# Mutating an antibody against Pseudomonas aeruginosa YfiB

An aspartate sits at the end of a loop in YfiB, an outer-membrane lipoprotein of Pseudomonas aeruginosa, just where a helix begins with a glutamate. This acidic corner lay under the heavy-chain loops of the starting antibody Fv. Nothing here was measured experimentally: all structures and binding effects were computational predictions.

Target sequence: CQTKPPQTGLSAEQIAVLQEQGFELRDEGWEFGMSSKVLFGNNLDRLNPDSRNTLTKIARALLAVDIDKVRLEGHTDNYGDEGYNQKLSERRAESVAAVFREAGMPAANIEVRGLGMSKPVADNKTRAGRSENRRVAIIVPAE

Starting design: VH: QVQLVQSGAEVKKPGASVKVSCKAFGYIFTDYGIHWVRQAPGQGLEWVGWISGSSGRTNYAQKFQGRVTMTRDTSISTAYMELSRLRSDDTAVYYCARTSELVNGGGIWGQGTMVTVSS VL: DIQMTQSPSSVSASVGDRVTIACRASESVEINLNWYQQRPGKAPQLLIYAASYLQSGVPSRFSGSGSGTDFTLTINSLQPEDFATYYCQQYEDEAETFGGGTKLEIK

This is the structural model for those sequences.
Amino acid sequence: CQTKPPQTGLSAEQIAVLQEQGFELRDEGWEFGMSSKVLFGNNLDRLNPDSRNTLTKIARALLAVDIDKVRLEGHTDNYGDEGYNQKLSERRAESVAAVFREAGMPAANIEVRGLGMSKPVADNKTRAGRSENRRVAIIVPAE
Amino acid sequence: QVQLVQSGAEVKKPGASVKVSCKAFGYIFTDYGIHWVRQAPGQGLEWVGWISGSSGRTNYAQKFQGRVTMTRDTSISTAYMELSRLRSDDTAVYYCARTSELVNGGGIWGQGTMVTVSS
Amino acid sequence: DIQMTQSPSSVSASVGDRVTIACRASESVEINLNWYQQRPGKAPQLLIYAASYLQSGVPSRFSGSGSGTDFTLTINSLQPEDFATYYCQQYEDEAETFGGGTKLEIK
Repeated sequence: CQTKPPQTGLSAEQIAVLQEQGFELRDEGWEFGMSSKVLFGNNLDRLNPDSRNTLTKIARALLAVDIDKVRLEGHTDNYGDEGYNQKLSERRAESVAAVFREAGMPAANIEVRGLGMSKPVADNKTRAGRSENRRVAIIVPAE
Repeated sequence: QVQLVQSGAEVKKPGASVKVSCKAFGYIFTDYGIHWVRQAPGQGLEWVGWISGSSGRTNYAQKFQGRVTMTRDTSISTAYMELSRLRSDDTAVYYCARTSELVNGGGIWGQGTMVTVSS
Repeated sequence: DIQMTQSPSSVSASVGDRVTIACRASESVEINLNWYQQRPGKAPQLLIYAASYLQSGVPSRFSGSGSGTDFTLTINSLQPEDFATYYCQQYEDEAETFGGGTKLEIK
């Protein structure tokens, strides 16, 4: 009797939910970014209520299709101190992680990284680009 | 203990240069930047500029562009500020200050260095 | 550079009074604003970071508020040690600038 090889990666159902939630496939997996201004408003690292609701819905949609592992990356623009920006981005990602834990994602499966200014996605020379770089990314590994 | 210790007072003539040092203790020097802030006698605080501990990237206030140079030597955990073509109105106490994980700006301050420019 | 304007430039007050000091930015600095206290002959000390967050060890009679362009520092029930000069500083832009200062003197 032939045994089927172990299935690796994400199922078609999981990918469909990721696409439905607005995730896009990139080098490190399926990624969804939210701007820091939308997430925190006038708070340093406390999520506003609308963003908590959005993040809860995302976390529950992922859990409903057995996606229970994510990486959360905080990012800043390139203004100011590298060390401060790394720590701020880490605290902001941790605020998002707290919502995912409350929604039921196992704490051991949530990785938090504060990347500061090290991975821009837009041109830091423009105000619009800097605003786009200030974000928290939700990453679901493809593997 | 995190601490910034600055070089001693300097007396200079107009047209000369001064180089102030700021030695860091108690943390990994390259993790955080150093701000330089001056205060003329009886006056307010004036931001001079900033240097990254890790990269050496600098930003200077417009007023000091072309006259100030900030450097650092990571092997001895020391930042430097050099101000050239000194004038009498450069007489001030010059402070270094470090950021921290919660504070972008002067979380920890050196003791200050008096620079007097007189003929 | 973003210009920071503090008012008043000085204020006389008595122990127990409530004092409010204002800081206005020429363009939005969001919440990227610190407040410092400087006693005569001493280096500045941080009081408030990110507009409203109290630095560890700073008494609760100090508070900060505001966002965007208009910020205030409030000192409730002044104590003798509070007579000092107060500065705001923005760090939104790469060129981080200070306000002109507010001297708080005993009446």

Numbering is sequential along each chain. Antibody residues carry the prefix VH or VL, and unprefixed residues belong to YfiB.

At the start, the aspartate, Asp81, accepted a hydrogen bond from the VH Gly33 backbone and lay against VH Trp50 and VH Thr99. CDR-H2 held the glutamate, Glu82, while CDR-H3 reached along the helix to Tyr84, Lys87 and Arg91. The light chain covered Tyr79 and the loop from Asn42 to Leu44. A script chose the mutations, building each candidate on the current lead.

## Candidate 1: VH D31K

VH D31K left predicted binding about the same and was not kept. Aspartate and lysine alike only grazed Asp81 and Gly83 from this CDR-H1 position, which was probably too peripheral for a charge reversal to matter.

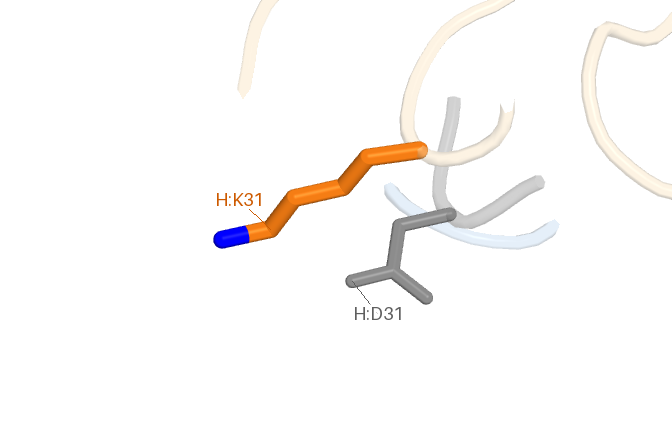
VH D31K is shown with the old side chain gray and the new one orange; target residues, blue in close-ups, are too distant to appear here. Dashes in these pictures mark polar contacts in a single prediction; the text follows the consensus of the predictions, so the two can differ.

## Candidate 2: VL Y53N

With VL Y53N, the prediction was about level with the current lead, which stayed. The CDR-L2 tyrosine had rested against Leu44 and hydrogen-bonded to its backbone, whereas asparagine made no consistent contact. Even a convincing-looking contact can apparently contribute little.

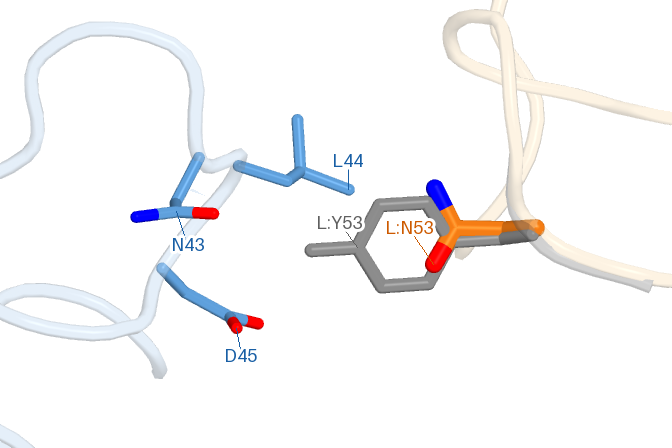
VL Y53N is shown beside Asn43, Leu44 and Asp45.

## Candidate 3: VL E94M

VL E94M was predicted to bind slightly more weakly and was dropped. Both side chains lay against Tyr79 from CDR-L3, so a more hydrophobic partner for the ring brought no evident benefit. Light-chain contacts grew at Arg127 and thinned at Asn42 and Leu44, without clearly explaining the small loss.

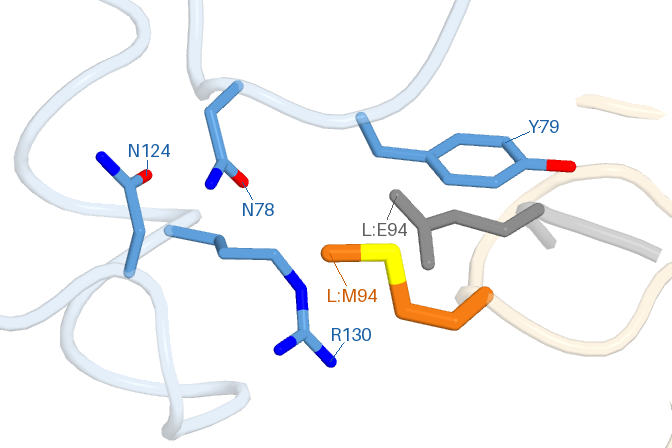
VL E94M is shown with Asn78, Tyr79, Asn124 and Arg130.

## Candidate 4: VH T99H

VH T99H came out far behind in the prediction and was discarded. Threonine in CDR-H3 had sat against Asp81, but with histidine the complex could not be modelled reliably. The imidazole ring may have been too bulky for the space beside the aspartate.

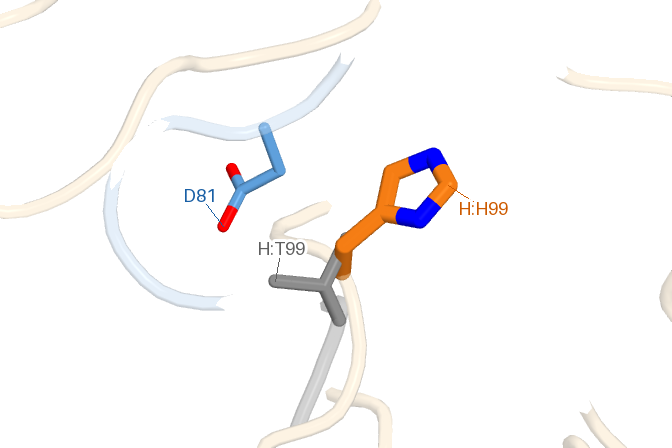
VH T99H is shown next to Asp81.

## Candidate 5: VH T99S

VH T99S was predicted to bind more tightly and became the current lead. Serine, which is threonine minus a methyl group, kept the Asp81 contact. VH Asn104 gained a hydrogen bond to the Asp81 backbone and VH Ser54 gained one to Glu82, while VH Trp50 and VH Arg57 let go of Gly80. Removing the methyl plausibly let the acidic corner settle more comfortably among the loops.

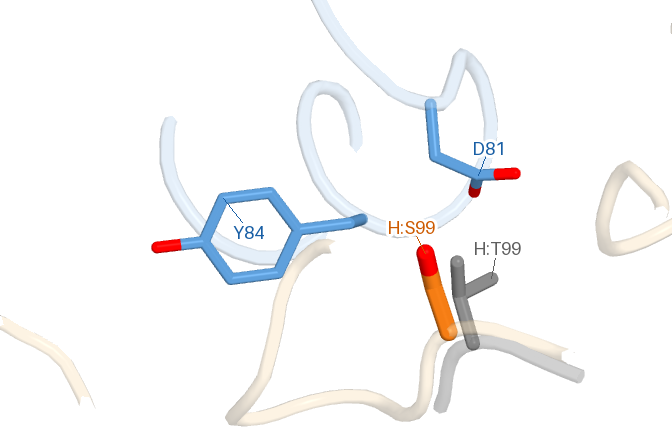
VH T99S is shown with Asp81 and Tyr84.

## Candidate 6: VL I31W

VL I31W gave a far poorer predicted binder and was rejected. Isoleucine in CDR-L1 had touched Asn42 and Leu44. Tryptophan also reached Asn43, Tyr84, Leu88 and Arg92, and hydrogen-bonded to the target's loop backbone. However, VH Tyr32, VH Ser99 and VH Glu101 lost contacts with Gly83, Asp81 and Arg91, respectively. The large ring seems to have gained its local contacts by displacing the heavy chain.

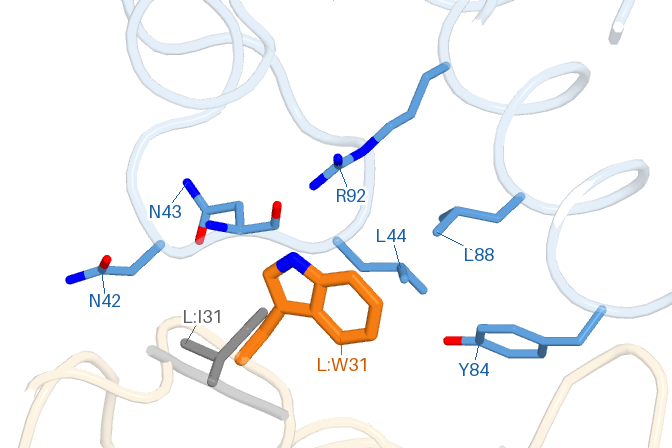
VL I31W is shown among Asn42, Asn43, Leu44, Tyr84, Leu88 and Arg92.

## Candidate 7: VH E101W

The predicted effect of VH E101W was strongly negative, so glutamate stayed. This CDR-H3 residue had lain against Lys87, with its backbone hydrogen-bonded to Arg91. Tryptophan yielded no trustworthy binding geometry. An acidic, flexible side chain presumably suited this basic face of the helix better than a bulky aromatic one.

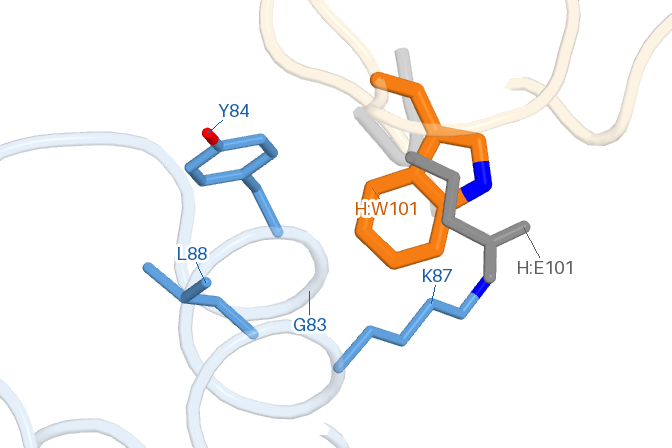
VH E101W is shown near Gly83, Tyr84, Lys87 and Leu88, with the old binder laid onto the new pose.

## Candidate 8: VH S52G

VH S52G came out ahead in the prediction and was carried forward. The CDR-H2 serine had hydrogen-bonded to Glu82, which glycine scarcely reached. The backbones of VH Ser54 and VH Ser55 now bonded to Glu82, although the VH Ser54 side-chain bond was lost. Removing a side chain probably let the carboxylate approach the loop's backbone amides, a common way for proteins to hold an anion.

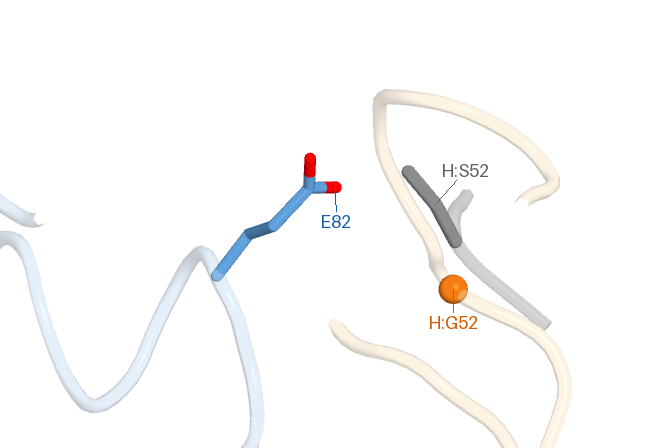
VH S52G is shown next to Glu82.

## Candidate 9: VL I31Y

VL I31Y was predicted to bind far worse and was not kept. Tyrosine retained the Asn42 and Leu44 contacts and hydrogen-bonded to Arg92, but it lost Asn43, and VL Tyr53 lost its bond to the Leu44 backbone. Together with the tryptophan result, this suggested that large aromatic rings fitted poorly here.

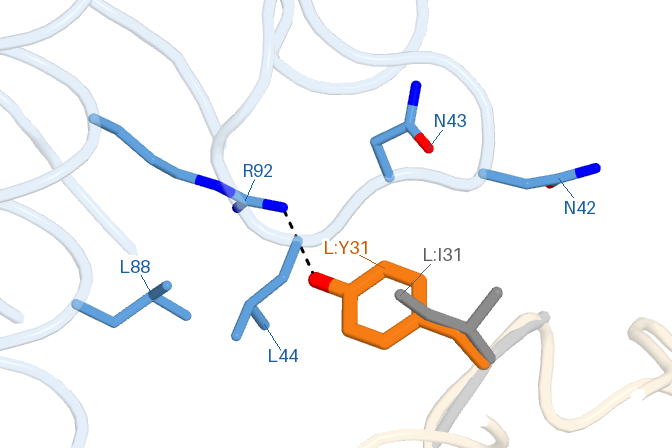
VL I31Y is shown with Asn42, Asn43, Leu44, Leu88 and Arg92.

## Candidate 10: VH S99T

The reversion VH S99T fell far behind in the prediction, so serine remained. Threonine now only brushed Asp81, and the backbone bonds from VH Ser54 and VH Ser55 to Glu82 disappeared. One extra methyl beside Asp81 apparently disturbed the seating of the neighbouring glutamate too.

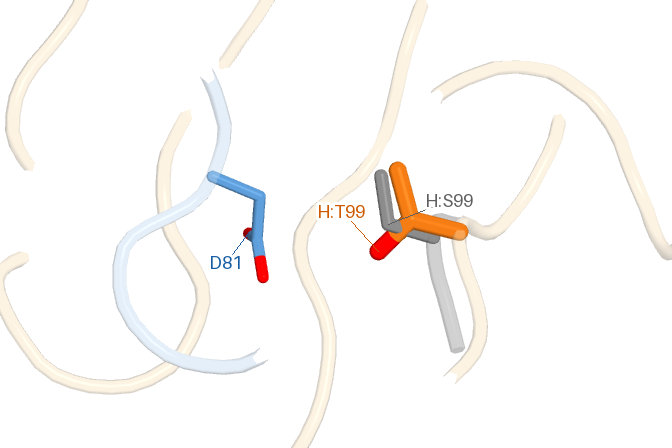
VH S99T is shown beside Asp81.

## Candidate 11: VH R57N, VH E101Y and VH L102D

Together, VH R57N, VH E101Y and VH L102D made a far poorer predicted binder, and none was kept. In the current lead, VH Arg57 bonded to the Asn78 backbone, VH Glu101 met Lys87 and Arg91, and VH Leu102 skimmed Tyr84 and Arg91. The new complex was too uncertain to interpret. An aromatic replacing VH Glu101 echoed candidate 7, but no single mutation could be blamed.

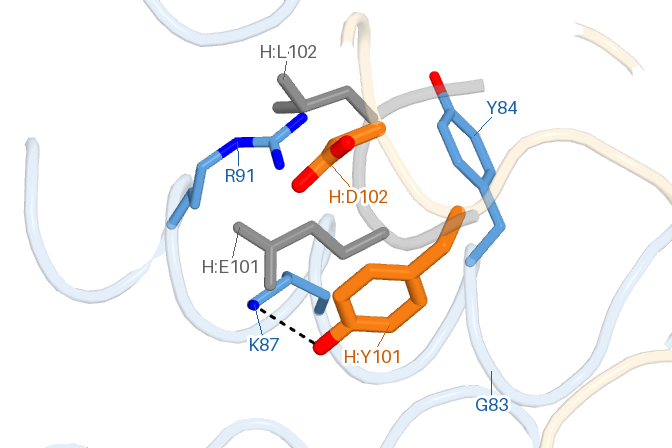
VH E101Y and VH L102D are shown with Gly83, Tyr84, Lys87 and Arg91.

## Candidate 12: VL E96Y

VL E96Y made no appreciable difference to predicted binding and was set aside. Glutamate in CDR-L3 had been at the edge of contact with Gly80, and tyrosine was similarly marginal to Gly80 and Asp81. Some contacts shifted elsewhere, including loss of the VH Asn104 bond to Asp81, with no net effect.

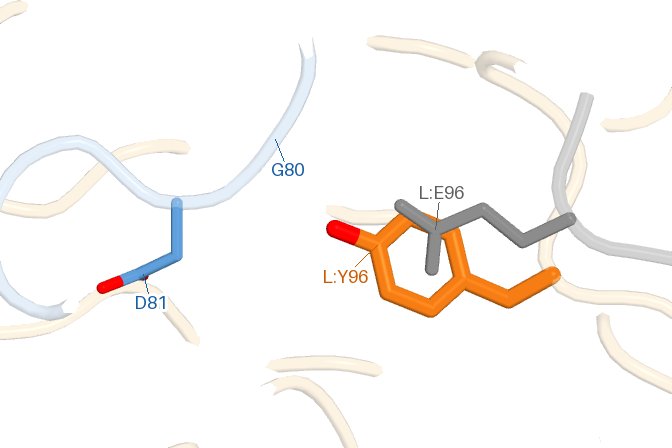
VL E96Y is shown near Gly80 and Asp81.

## Candidate 13: VH I28T, VH S54K and VL E30D

The combination of VH I28T, VH S54K and VL E30D was predicted to bind better and became the current lead. VH position 28 had no stable target contact before or after, and VH Lys54 kept the backbone bond to Glu82. In CDR-L1, VL Glu30 had only grazed Arg134, whereas the shorter VL Asp30 formed a salt bridge with Lys37. That bridge may have helped, as may a positive charge near Glu82, but the mutations were not tested separately.

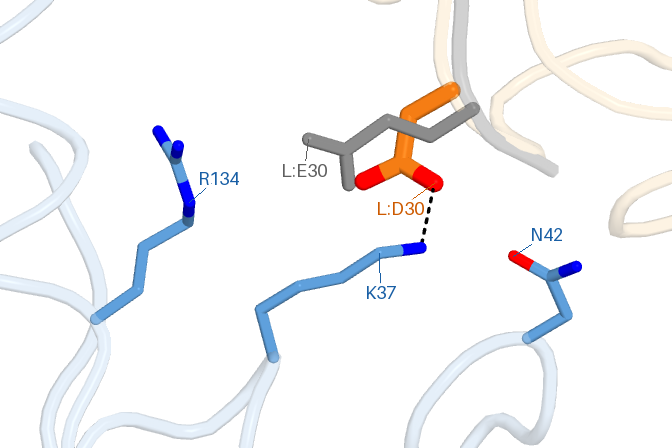
VL E30D is shown with Lys37, Asn42 and Arg134.

## Candidate 14: VH K54S, VH S55N and VL E96R

VH K54S, VH S55N and VL E96R had a negative predicted effect and were dropped. VH Ser54 added a side-chain bond to Glu82, while VH Asn55 kept a side-chain bond but lost the backbone one. VL Arg96 stayed on the fringe of Gly80 and Asp81. A disturbed backbone grip on Glu82 is one possible cause, though the individual effects could not be separated.

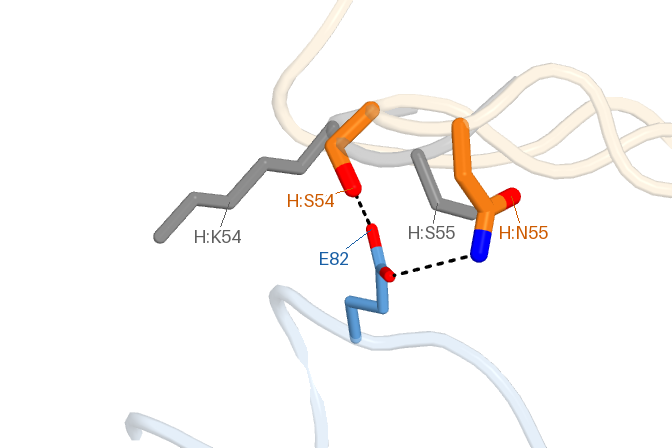
VH K54S and VH S55N are shown around Glu82.

## Candidate 15: VH D31K

On this later background, VH D31K again left the prediction essentially unchanged and was not adopted. Aspartate had hardly reached Asp81 and Gly83, and lysine now lay near the like-charged Lys87. Any repulsion seems to have been mild, perhaps because both side chains could move.

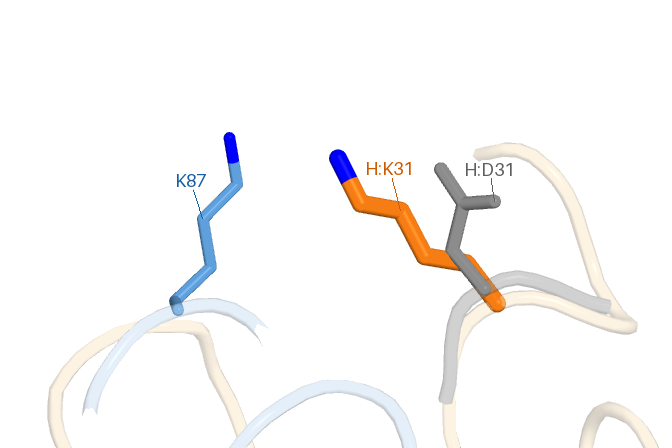
VH D31K is shown near Lys87.

## Candidate 16: VH N104I

VH N104I was predicted to bind much more weakly and was rejected. Isoleucine preserved this CDR-H3 position's contact with Tyr84 but could not hydrogen-bond to the Asp81 backbone. VH Tyr32 and VH Ser99 also lost their contacts, and VH Lys54 lost its backbone bond to Glu82. Since candidate 12 shed the same Asp81 bond without penalty, isoleucine's branched, nonpolar bulk probably contributed.

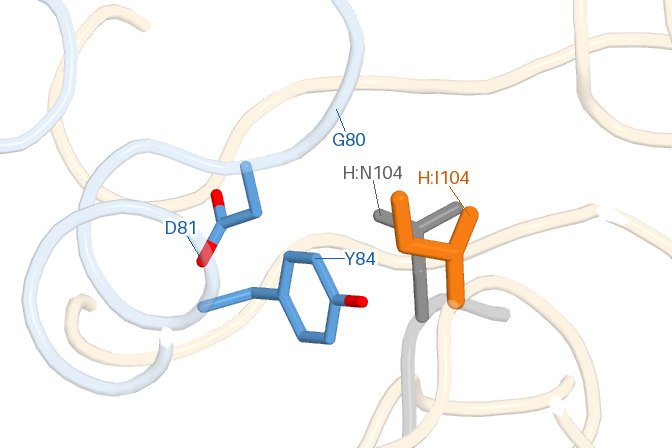
VH N104I is shown with Gly80, Asp81 and Tyr84.

## Candidate 17: VH Y32N, VH S55N and VH N104I

VH Y32N, VH S55N and VH N104I came out far behind in the prediction, and the current lead stood. VH Asn32 lacked the tyrosine's contact with Gly83, VH Asn55 lacked the backbone bond to Glu82, and VH Ile104 again lacked the bond to Asp81. VH N104I alone had produced a large predicted loss, so the cost of the other mutations remained unclear.

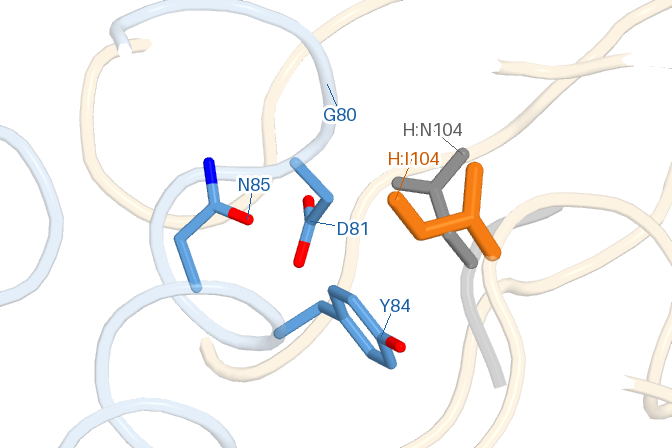
VH N104I is shown with Gly80, Asp81, Tyr84 and Asn85.

## Candidate 18: VH Y32D

VH Y32D was a much poorer predicted binder and was discarded. The CDR-H1 tyrosine had covered Gly83. Aspartate formed a salt bridge with Lys87 but brought negative charge close to Asp81, and VH Glu101 lost its hold on Lys87 and Arg91. The new bridge apparently could not repay the repulsion and lost packing.

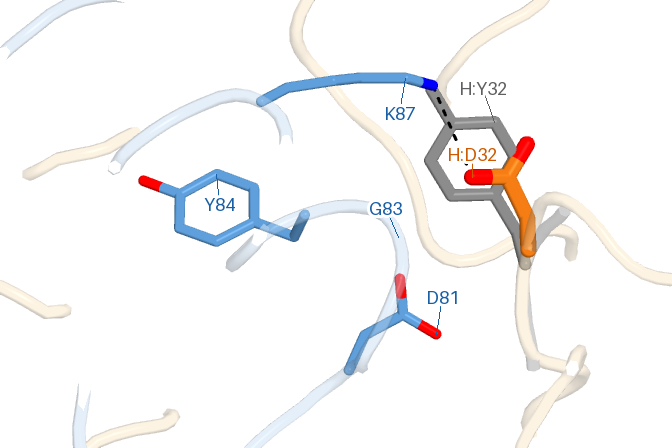
VH Y32D is shown among Asp81, Gly83, Tyr84 and Lys87.

## Candidate 19: VH L102P

For VH L102P the predicted effect was strongly negative, and leucine was retained. Leucine had only skimmed Tyr84 and Arg91. Proline gained a backbone hydrogen bond to Tyr84, but the bonds from VH Glu101 to Arg91 and from VH Asn104 to Asp81 were lost. Proline restricts backbone geometry and probably reshaped CDR-H3.

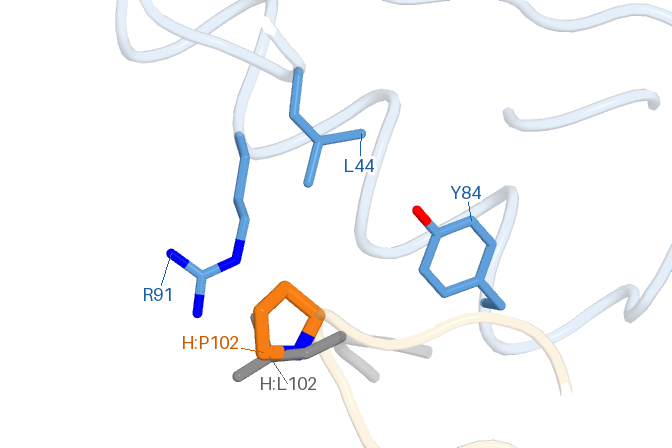
VH L102P is shown with Leu44, Tyr84 and Arg91.

## The final design

Candidate 13 was the best overall and was predicted to bind far better than the start, with a confidently modelled interface. It carried VH I28T, VH S52G, VH S54K, VH T99S and VL E30D.

Final sequence: VH: QVQLVQSGAEVKKPGASVKVSCKAFGYTFTDYGIHWVRQAPGQGLEWVGWIGGKSGRTNYAQKFQGRVTMTRDTSISTAYMELSRLRSDDTAVYYCARSSELVNGGGIWGQGTMVTVSS VL: DIQMTQSPSSVSASVGDRVTIACRASESVDINLNWYQQRPGKAPQLLIYAASYLQSGVPSRFSGSGSGTDFTLTINSLQPEDFATYYCQQYEDEAETFGGGTKLEIK

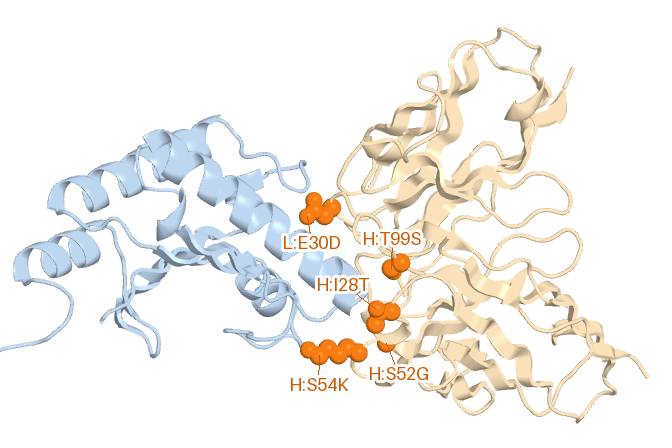
The final complex is shown with YfiB pale blue, the antibody pale orange, and side chains that differ from the start as orange spheres.

## What YfiB wants from a binder

The predictions favored a close, polar fit around Asp81 and Glu82, made largely with backbone hydrogen bonds. Asp81 was held by the VH Gly33 backbone, a small serine at VH 99 and a polar asparagine at VH 104. Glu82 was held by the backbone of VH 53 to 55 and the VH Ser55 hydroxyl, with glycine at VH 52 apparently making room.

Around that core, the predictions favored tyrosine at VH 32 over Gly83, glutamate at VH 101 by Lys87 and Arg91, and a moderate aliphatic side chain at VL 31 against Asn42 and Leu44. Acidic light-chain residues complemented the basic rim, with VL Asp30 meeting Lys37 and VL Glu27 and VL Glu92 meeting Arg127, though their separate contributions were untested.

The predictions disfavored extra bulk at VH 99, aromatics at VL 31 or VH 101, aspartate at VH 32, isoleucine at VH 104 and proline at VH 102. New contacts did not improve predicted binding when they came at the expense of the heavy chain's overall fit to the acidic corner and its helix.